Substitutions in a minibinder against a Herbaspirillum DUF2442 protein

The target is a DUF2442 domain-containing protein from Herbaspirillum.

Target sequence: MEWDVIEVSISGEYALQVRFSDGVAGGVRFLPSFFRGVFAPLRDQEQFRRVQVVDGVVTWPGDLDLAPDAMHEEIRRHGQWLLA

Starting binder sequence: MTLEELLKRLFSKKSSERRAAYREYYENEEEYLKEVKDEDDFLEKFKKAAEENPEGSGNFISIMRKDKEGNIIPYSVYDGEVESEVLRR

Here is the predicted structure of the unmutated complex.
Amino acid sequence: MEWDVIEVSISGEYALQVRFSDGVAGGVRFLPSFFRGVFAPLRDQEQFRRVQVVDGVVTWPGDLDLAPDAMHEEIRRHGQWLLA
Amino acid sequence: MTLEELLKRLFSKKSSERRAAYREYYENEEEYLKEVKDEDDFLEKFKKAAEENPEGSGNFISIMRKDKEGNIIPYSVYDGEVESEVLRR
Repeated sequence: MEWDVIEVSISGEYALQVRFSDGVAGGVRFLPSFFRGVFAPLRDQEQFRRVQVVDGVVTWPGDLDLAPDAMHEEIRRHGQWLLA
Repeated sequence: MTLEELLKRLFSKKSSERRAAYREYYENEEEYLKEVKDEDDFLEKFKKAAEENPEGSGNFISIMRKDKEGNIIPYSVYDGEVESEVLRR
């Protein structure tokens, strides 16, 4: 799928750089307000840094992930995805 | 499986199940969209799945539908809040 993520890396304190299988690439930035509910633990940098790609999806331990289709569309249209 | 059953899987608390449902949808998108009467019907089914699966809807769940004109219409939920507008600034 064009929105399969093939690479993720930490680009800042609450920022990721991602690349998709179709060549789209860009950043994902997280505002502090995003870290609520099941995502609250990711406010801790040690937990945030445990990000990886699993089957094309940006994933953290604990069954946490971000929808790759939305990520791809936002980055394609706007160069980045700002999560709040 | 039906679109309703697929959407239930999309809201699983297990990321592996969500990934499988996501891939199944996009690999068979045209077939699933035949079950949709209109834009409101898809949104209502998506909302129902989110409401019935609160453990899964705590994650950032998204799915996109292509309309008859080729436009992309995203549907998303995070923290119990469902949206159907294009994600943008």

All structures and binding effects described here are predicted by computation, not measured by experiment.

The first design, K14L+E27R, comes out far behind the starting binder in the prediction. Originally, binder K14 in a loop grazes target D63, and binder E27 in helix 2 grazes target M1. The variant cannot be placed reliably on the target, and such marginal contacts neither explain the setback nor show which substitution causes it. The starting binder remains the parent sequence, the one on which the next design is built.

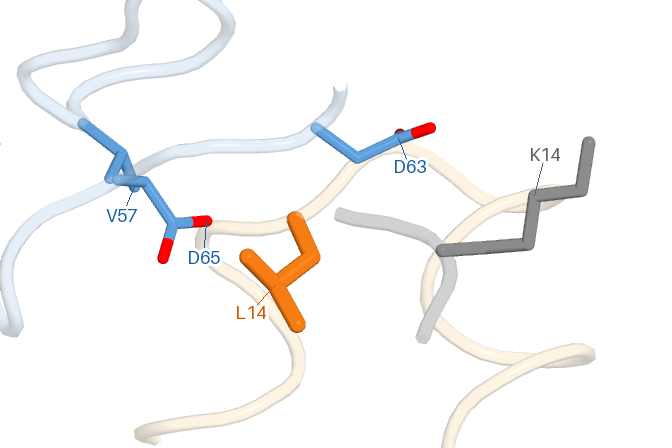
K14L, laid onto the parent's pose, with the old side chain gray, the new one orange and target V57, D63 and D65 blue. In every panel, a dashed line is a polar contact in that particular model; only those that persist from model to model count as bonds in the text.

V86E+R88E is expected to hurt and is dropped. Binder V86, in strand 3, has no lasting contact with the target, and loop residue R88 only brushes target R77. Neither glutamate finds a partner. Elsewhere, binder F60 reaches target F39, but target R36 loses its backbone hydrogen bond with binder Y78 and its packing with binder D79. Added negative charge may also be unwelcome on a target surface rich in acidic residues.

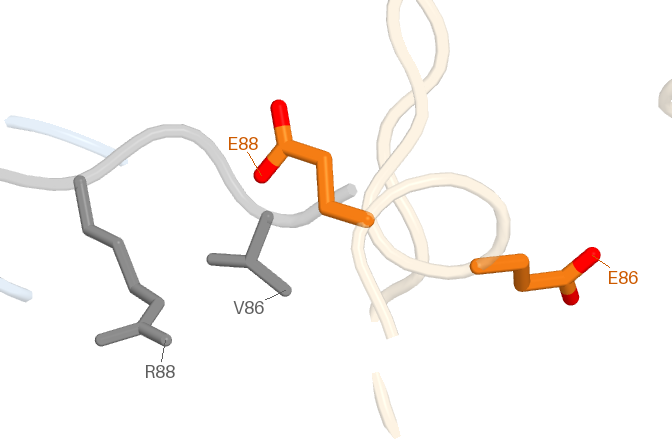
V86E+R88E, with the parent laid onto the new pose and no target residue near enough to draw.

R23E+F60I is predicted to be harmful and is not kept. Binder R23, in helix 2, forms a salt bridge with target D4 and a hydrogen bond to the backbone of target D55; glutamate does neither. Binder R19 shifts toward those partners and target W3, leaving target V54 and V57. In strand 1, binder I60 retains the phenylalanine's contacts with target W81 and L83, adding target F34, F39 and L66 and a backbone hydrogen bond with A67. The charge reversal therefore seems the likelier cause, although it is not tested alone.

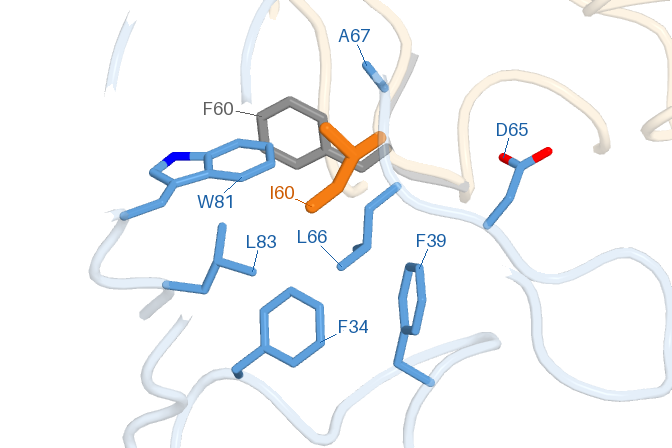
F60I among target F34, F39, L66, A67, W81 and L83.

D79H leaves the prediction about where it was, and the parent sequence stands. Histidine in this binder loop still lies against target R36 but gives up the aspartate's salt bridge to it. Binder Y78 also loses touch with that arginine, while binder L87 gains contact with target E73. The salt bridge appears dispensable, as ion pairs that compete with water often are.

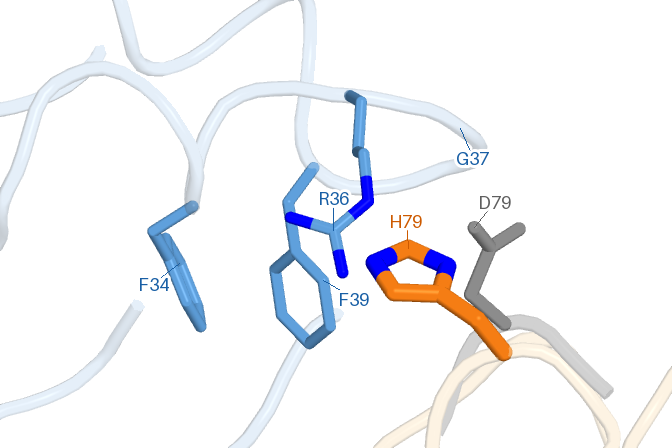
D79H beside target F34, R36, G37 and F39.

F60Y is predicted to be harmless but of no benefit, so it is not adopted. The binder's tyrosine rests on target W81 and L83 just as phenylalanine does. The shared aromatic ring presumably serves these hydrophobic partners, while the added hydroxyl makes no hydrogen bond to the target.

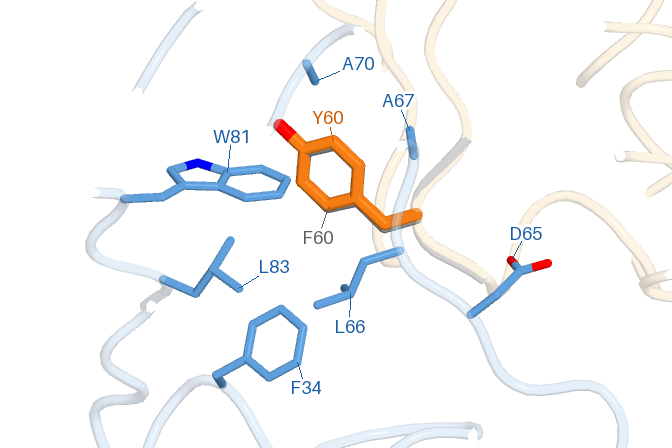
F60Y with target F34, L66, A67, W81 and L83.

With F60I+M64I, the prediction is level with the parent sequence, which is retained. Binder I60 again extends to target F34 and F39 and pairs its backbone with target A67. Further along strand 1, binder I64 meets target D69 and E73 as methionine does. Binder L87 picks up target R77, but binder Y22 leaves target D69 and binder Y78 loses its hydrogen bond to target R36. The tolerance of I60 here strengthens the suspicion that R23E caused the earlier setback.

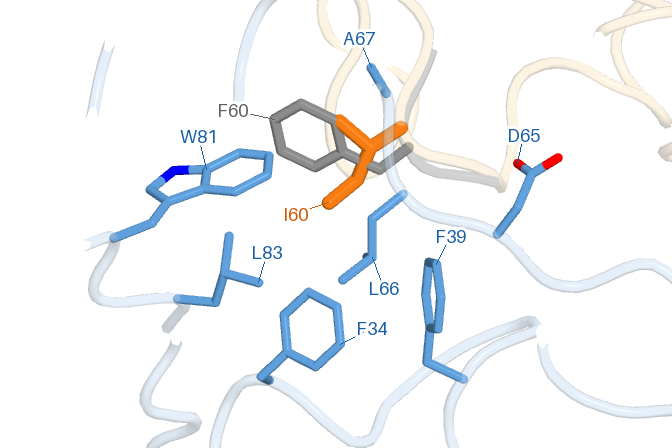
F60I with target F34, F39, A67, W81 and L83.

Y26R comes out behind in the prediction and is discarded. Binder Y26, in helix 2, lies against target M1, W3 and D69 and forms a hydrogen bond to that aspartate. Arginine keeps target M1 and W3 but exchanges D69 for a salt bridge with target D4. The new ion pair apparently cannot replace a ring that both covers the surface and positions a hydrogen-bonding group.

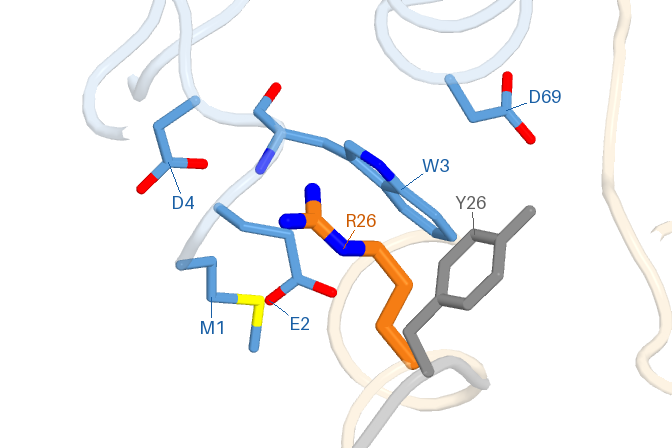
Y26R near target M1, E2, W3, D4 and D69.

F60L+L87F is expected neither to help nor to hurt, and neither substitution is carried forward. Binder L60 keeps target W81, releases L83 and reaches F34 and F39, trading one part of the target's hydrophobic patch for another. In strand 3, binder F87 touches target A70 and E74, as leucine does. Both positions seem to accept nonpolar side chains of differing shape.

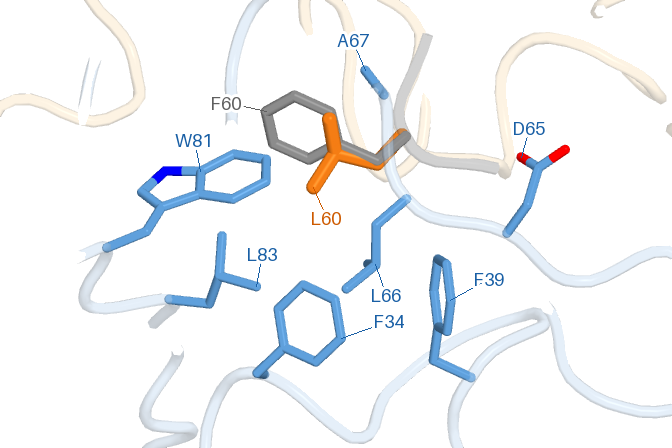
F60L among target F34, F39, L66, W81 and L83.

Y78F makes little predicted difference, leaving the parent sequence in place. Binder Y78, in strand 2, nestles against target F34, R36 and F39 and forms hydrogen bonds to the backbone at F34 and R36. Phenylalanine preserves the packing without those bonds, suggesting that the ring matters more than the hydroxyl. Meanwhile, the salt bridge to target D55 passes from binder R19 to binder R23.

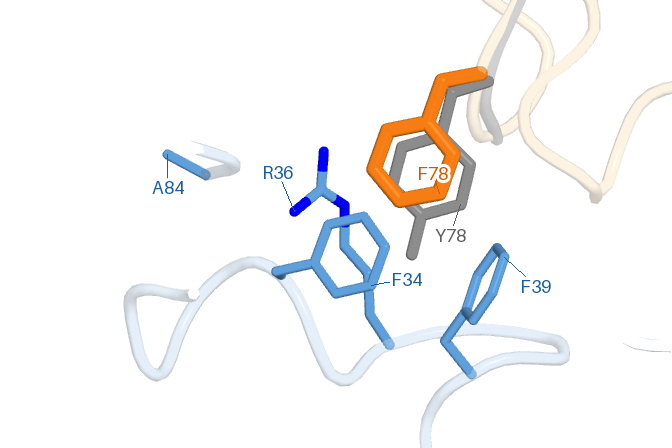
Y78F beside target F34, R36, F39 and A84.

The design Y26Q+F60W is predicted to be harmful and is set aside. Binder Q26 touches only target M1, losing the tyrosine's hold on target W3 and D69. Binder W60 keeps target W81 and L83 and adds L66. A cost from tryptophan's bulk cannot be excluded, but the parallel with Y26R points toward position 26: both replacements remove the ring and its hydrogen bond to target D69.

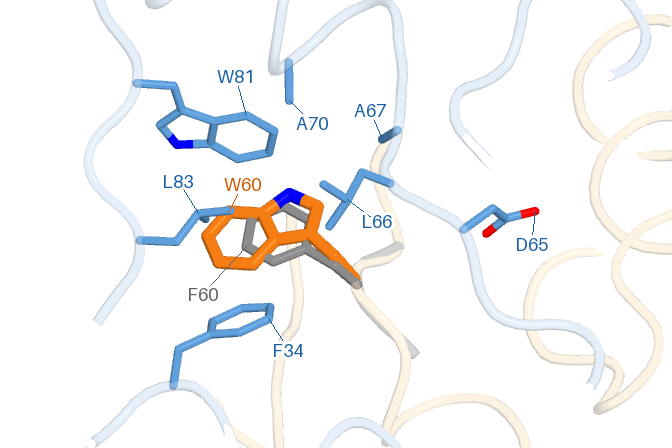
F60W with target F34, L66, A67, W81 and L83.

K13H+R88Y comes out about even in the prediction and is not taken up. Both substitutions lie in binder loops at the fringe of the interface. Histidine skims target D63 as lysine does, and tyrosine loses the arginine's faint contact with target R77. The salt bridge from binder R19 to target D55 and the packing of binder Y22 on target D69 also lapse, without evident cost.

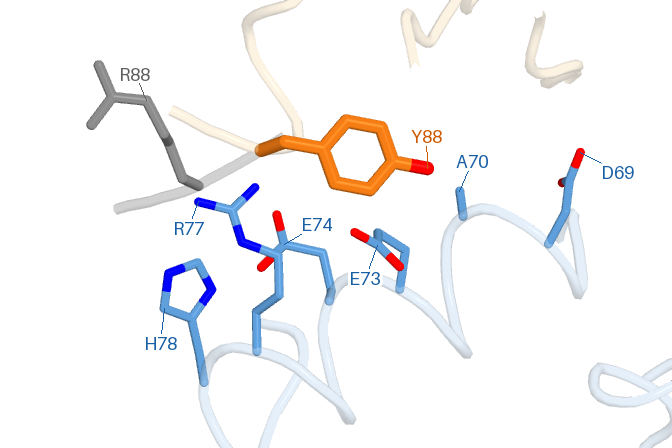
R88Y near target E73, E74, R77 and H78.

R89H is predicted to be neutral, so the parent sequence is unchanged. Neither arginine nor histidine at the binder's C-terminus engages the target consistently, which probably leaves little to gain or lose.

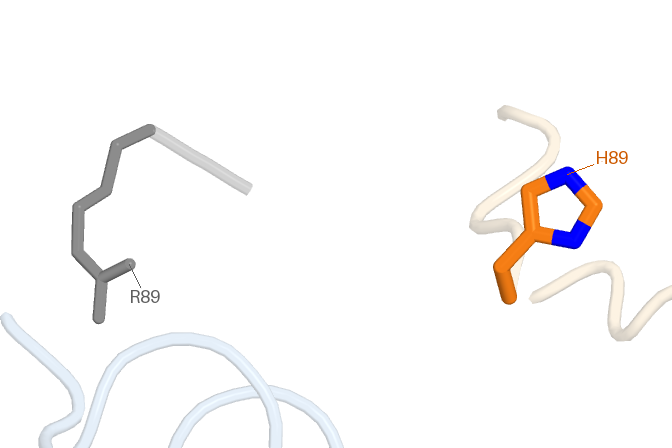
R89H, with the parent laid onto the new pose and no target residue within drawing range.

R19E is expected to hurt severely and is rejected. Binder R19, in helix 2, lies across target V54 and V57 and forms a salt bridge with target D55. With glutamate, no dependable model of the complex emerges. Because other designs lose that bridge harmlessly, its absence alone is an unlikely explanation. More plausibly, the shorter side chain covers the valines poorly and brings a repelling negative charge up to the aspartate.

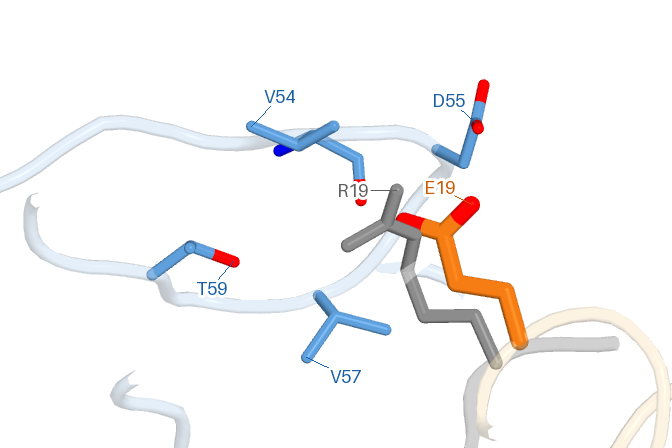
R19E, laid onto the parent's pose, with target V54, D55, V57 and T59.

Y22R comes out ahead in the prediction, and this design becomes the parent sequence. Binder Y22, in helix 2, sits against target P68 and D69. Arginine keeps P68, reaches target W3 and forms a salt bridge with D69. Its long aliphatic stem and cationic tip seem well matched to a spot where nonpolar rings adjoin a carboxylate. Other contacts adjust too: binder S15 moves a hydrogen bond from target D63 to D65, and binder R23 releases the backbone of target D55.

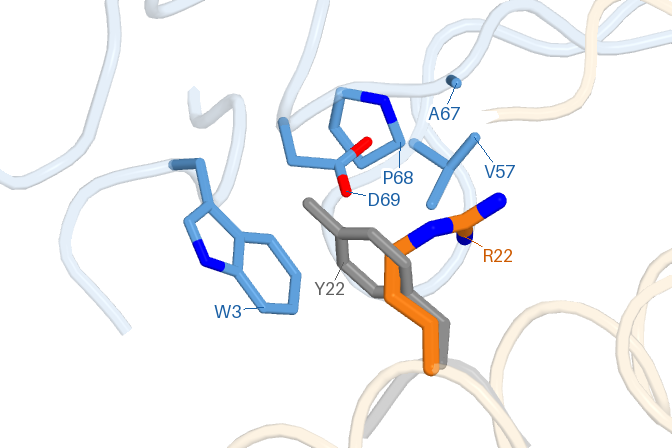
Y22R among target W3, V57, A67, P68 and D69.

F60Y+P74L is predicted to be helpful, and both substitutions join Y22R in the parent sequence. In strand 2, binder P74 has no persistent target contact, whereas leucine reaches target A70. Binder Y60 retains target W81 and L83, adding L66 and a backbone hydrogen bond with target A67. Nearby, binder S62 gains a hydrogen bond to the backbone of target A70, and binder M64 meets target W3. Binder R22 loses its contact with W3 and its salt bridge to target D69, so this design's advantage does not rest on them.

Since F60Y alone is neutral in the starting binder, P74L is a plausible source of the gain: leucine offers more hydrophobic reach and generally suits a strand better than proline. It is not tested alone, however, and the tyrosine may behave differently alongside binder R22 and L74.

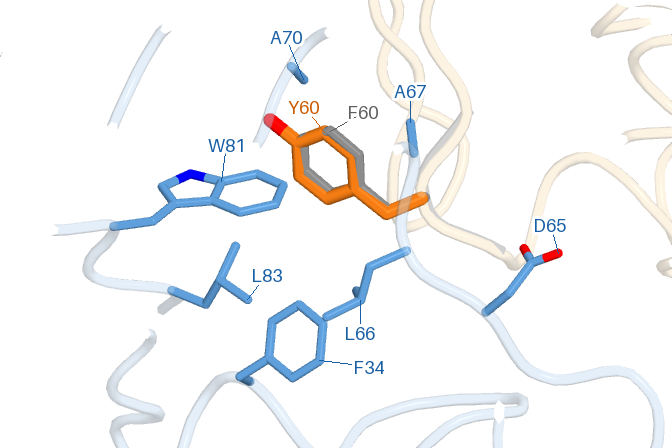
F60Y with target L66, A67, A70, W81 and L83.

I72T has no appreciable predicted effect and is not carried forward. Binder position 72 lies in strand 2, where neither residue makes sustained contact with the target. Threonine is branched like isoleucine and may support the strand equally well.

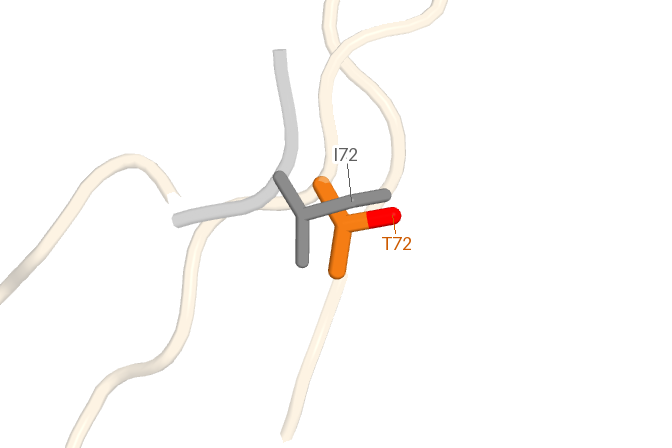
I72T, with no target residue close enough to be shown.

The best design overall is Y22R+F60Y+P74L, which comes out far ahead of the starting binder in the prediction and has a confidently modelled interface.

Final binder sequence: MTLEELLKRLFSKKSSERRAARREYYENEEEYLKEVKDEDDFLEKFKKAAEENPEGSGNYISIMRKDKEGNIILYSVYDGEVESEVLRR

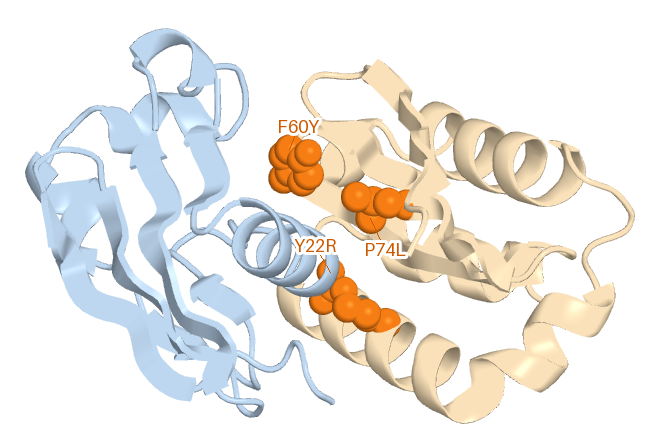
The whole final complex, with the target pale blue, the binder pale orange and the side chains changed by Y22R+F60Y+P74L as orange spheres.

Against this target, the predictions favor a binder whose helix 2 presents long, positively charged side chains to a mixed acidic and nonpolar surface. Binder S15 and R18 engage target D63, with R18 also pairing with target D65, although neither binder position is varied. Binder R19 covers target V54 and V57, and arginine is preferred to tyrosine at binder position 22, beside target P68. Arginine is not favored everywhere: binder position 26 does best with tyrosine, which packs against target W3 and forms a hydrogen bond to target D69.

On the binder's strands, the predictions favor hydrophobic packing with some freedom of shape. Position 60 takes an aromatic or branched nonpolar side chain at the patch around target W81, and position 78 takes either tyrosine or phenylalanine against target F34, R36 and F39. Binder L74, against target A70, is favored in combination with Y60, while binder positions 64, 72, 79, 87 and 89 tolerate the replacements tried. The changes to avoid are glutamate at binder position 19 and probably at 23, loss of the tyrosine at 26, and the pairs V86E+R88E and K14L+E27R.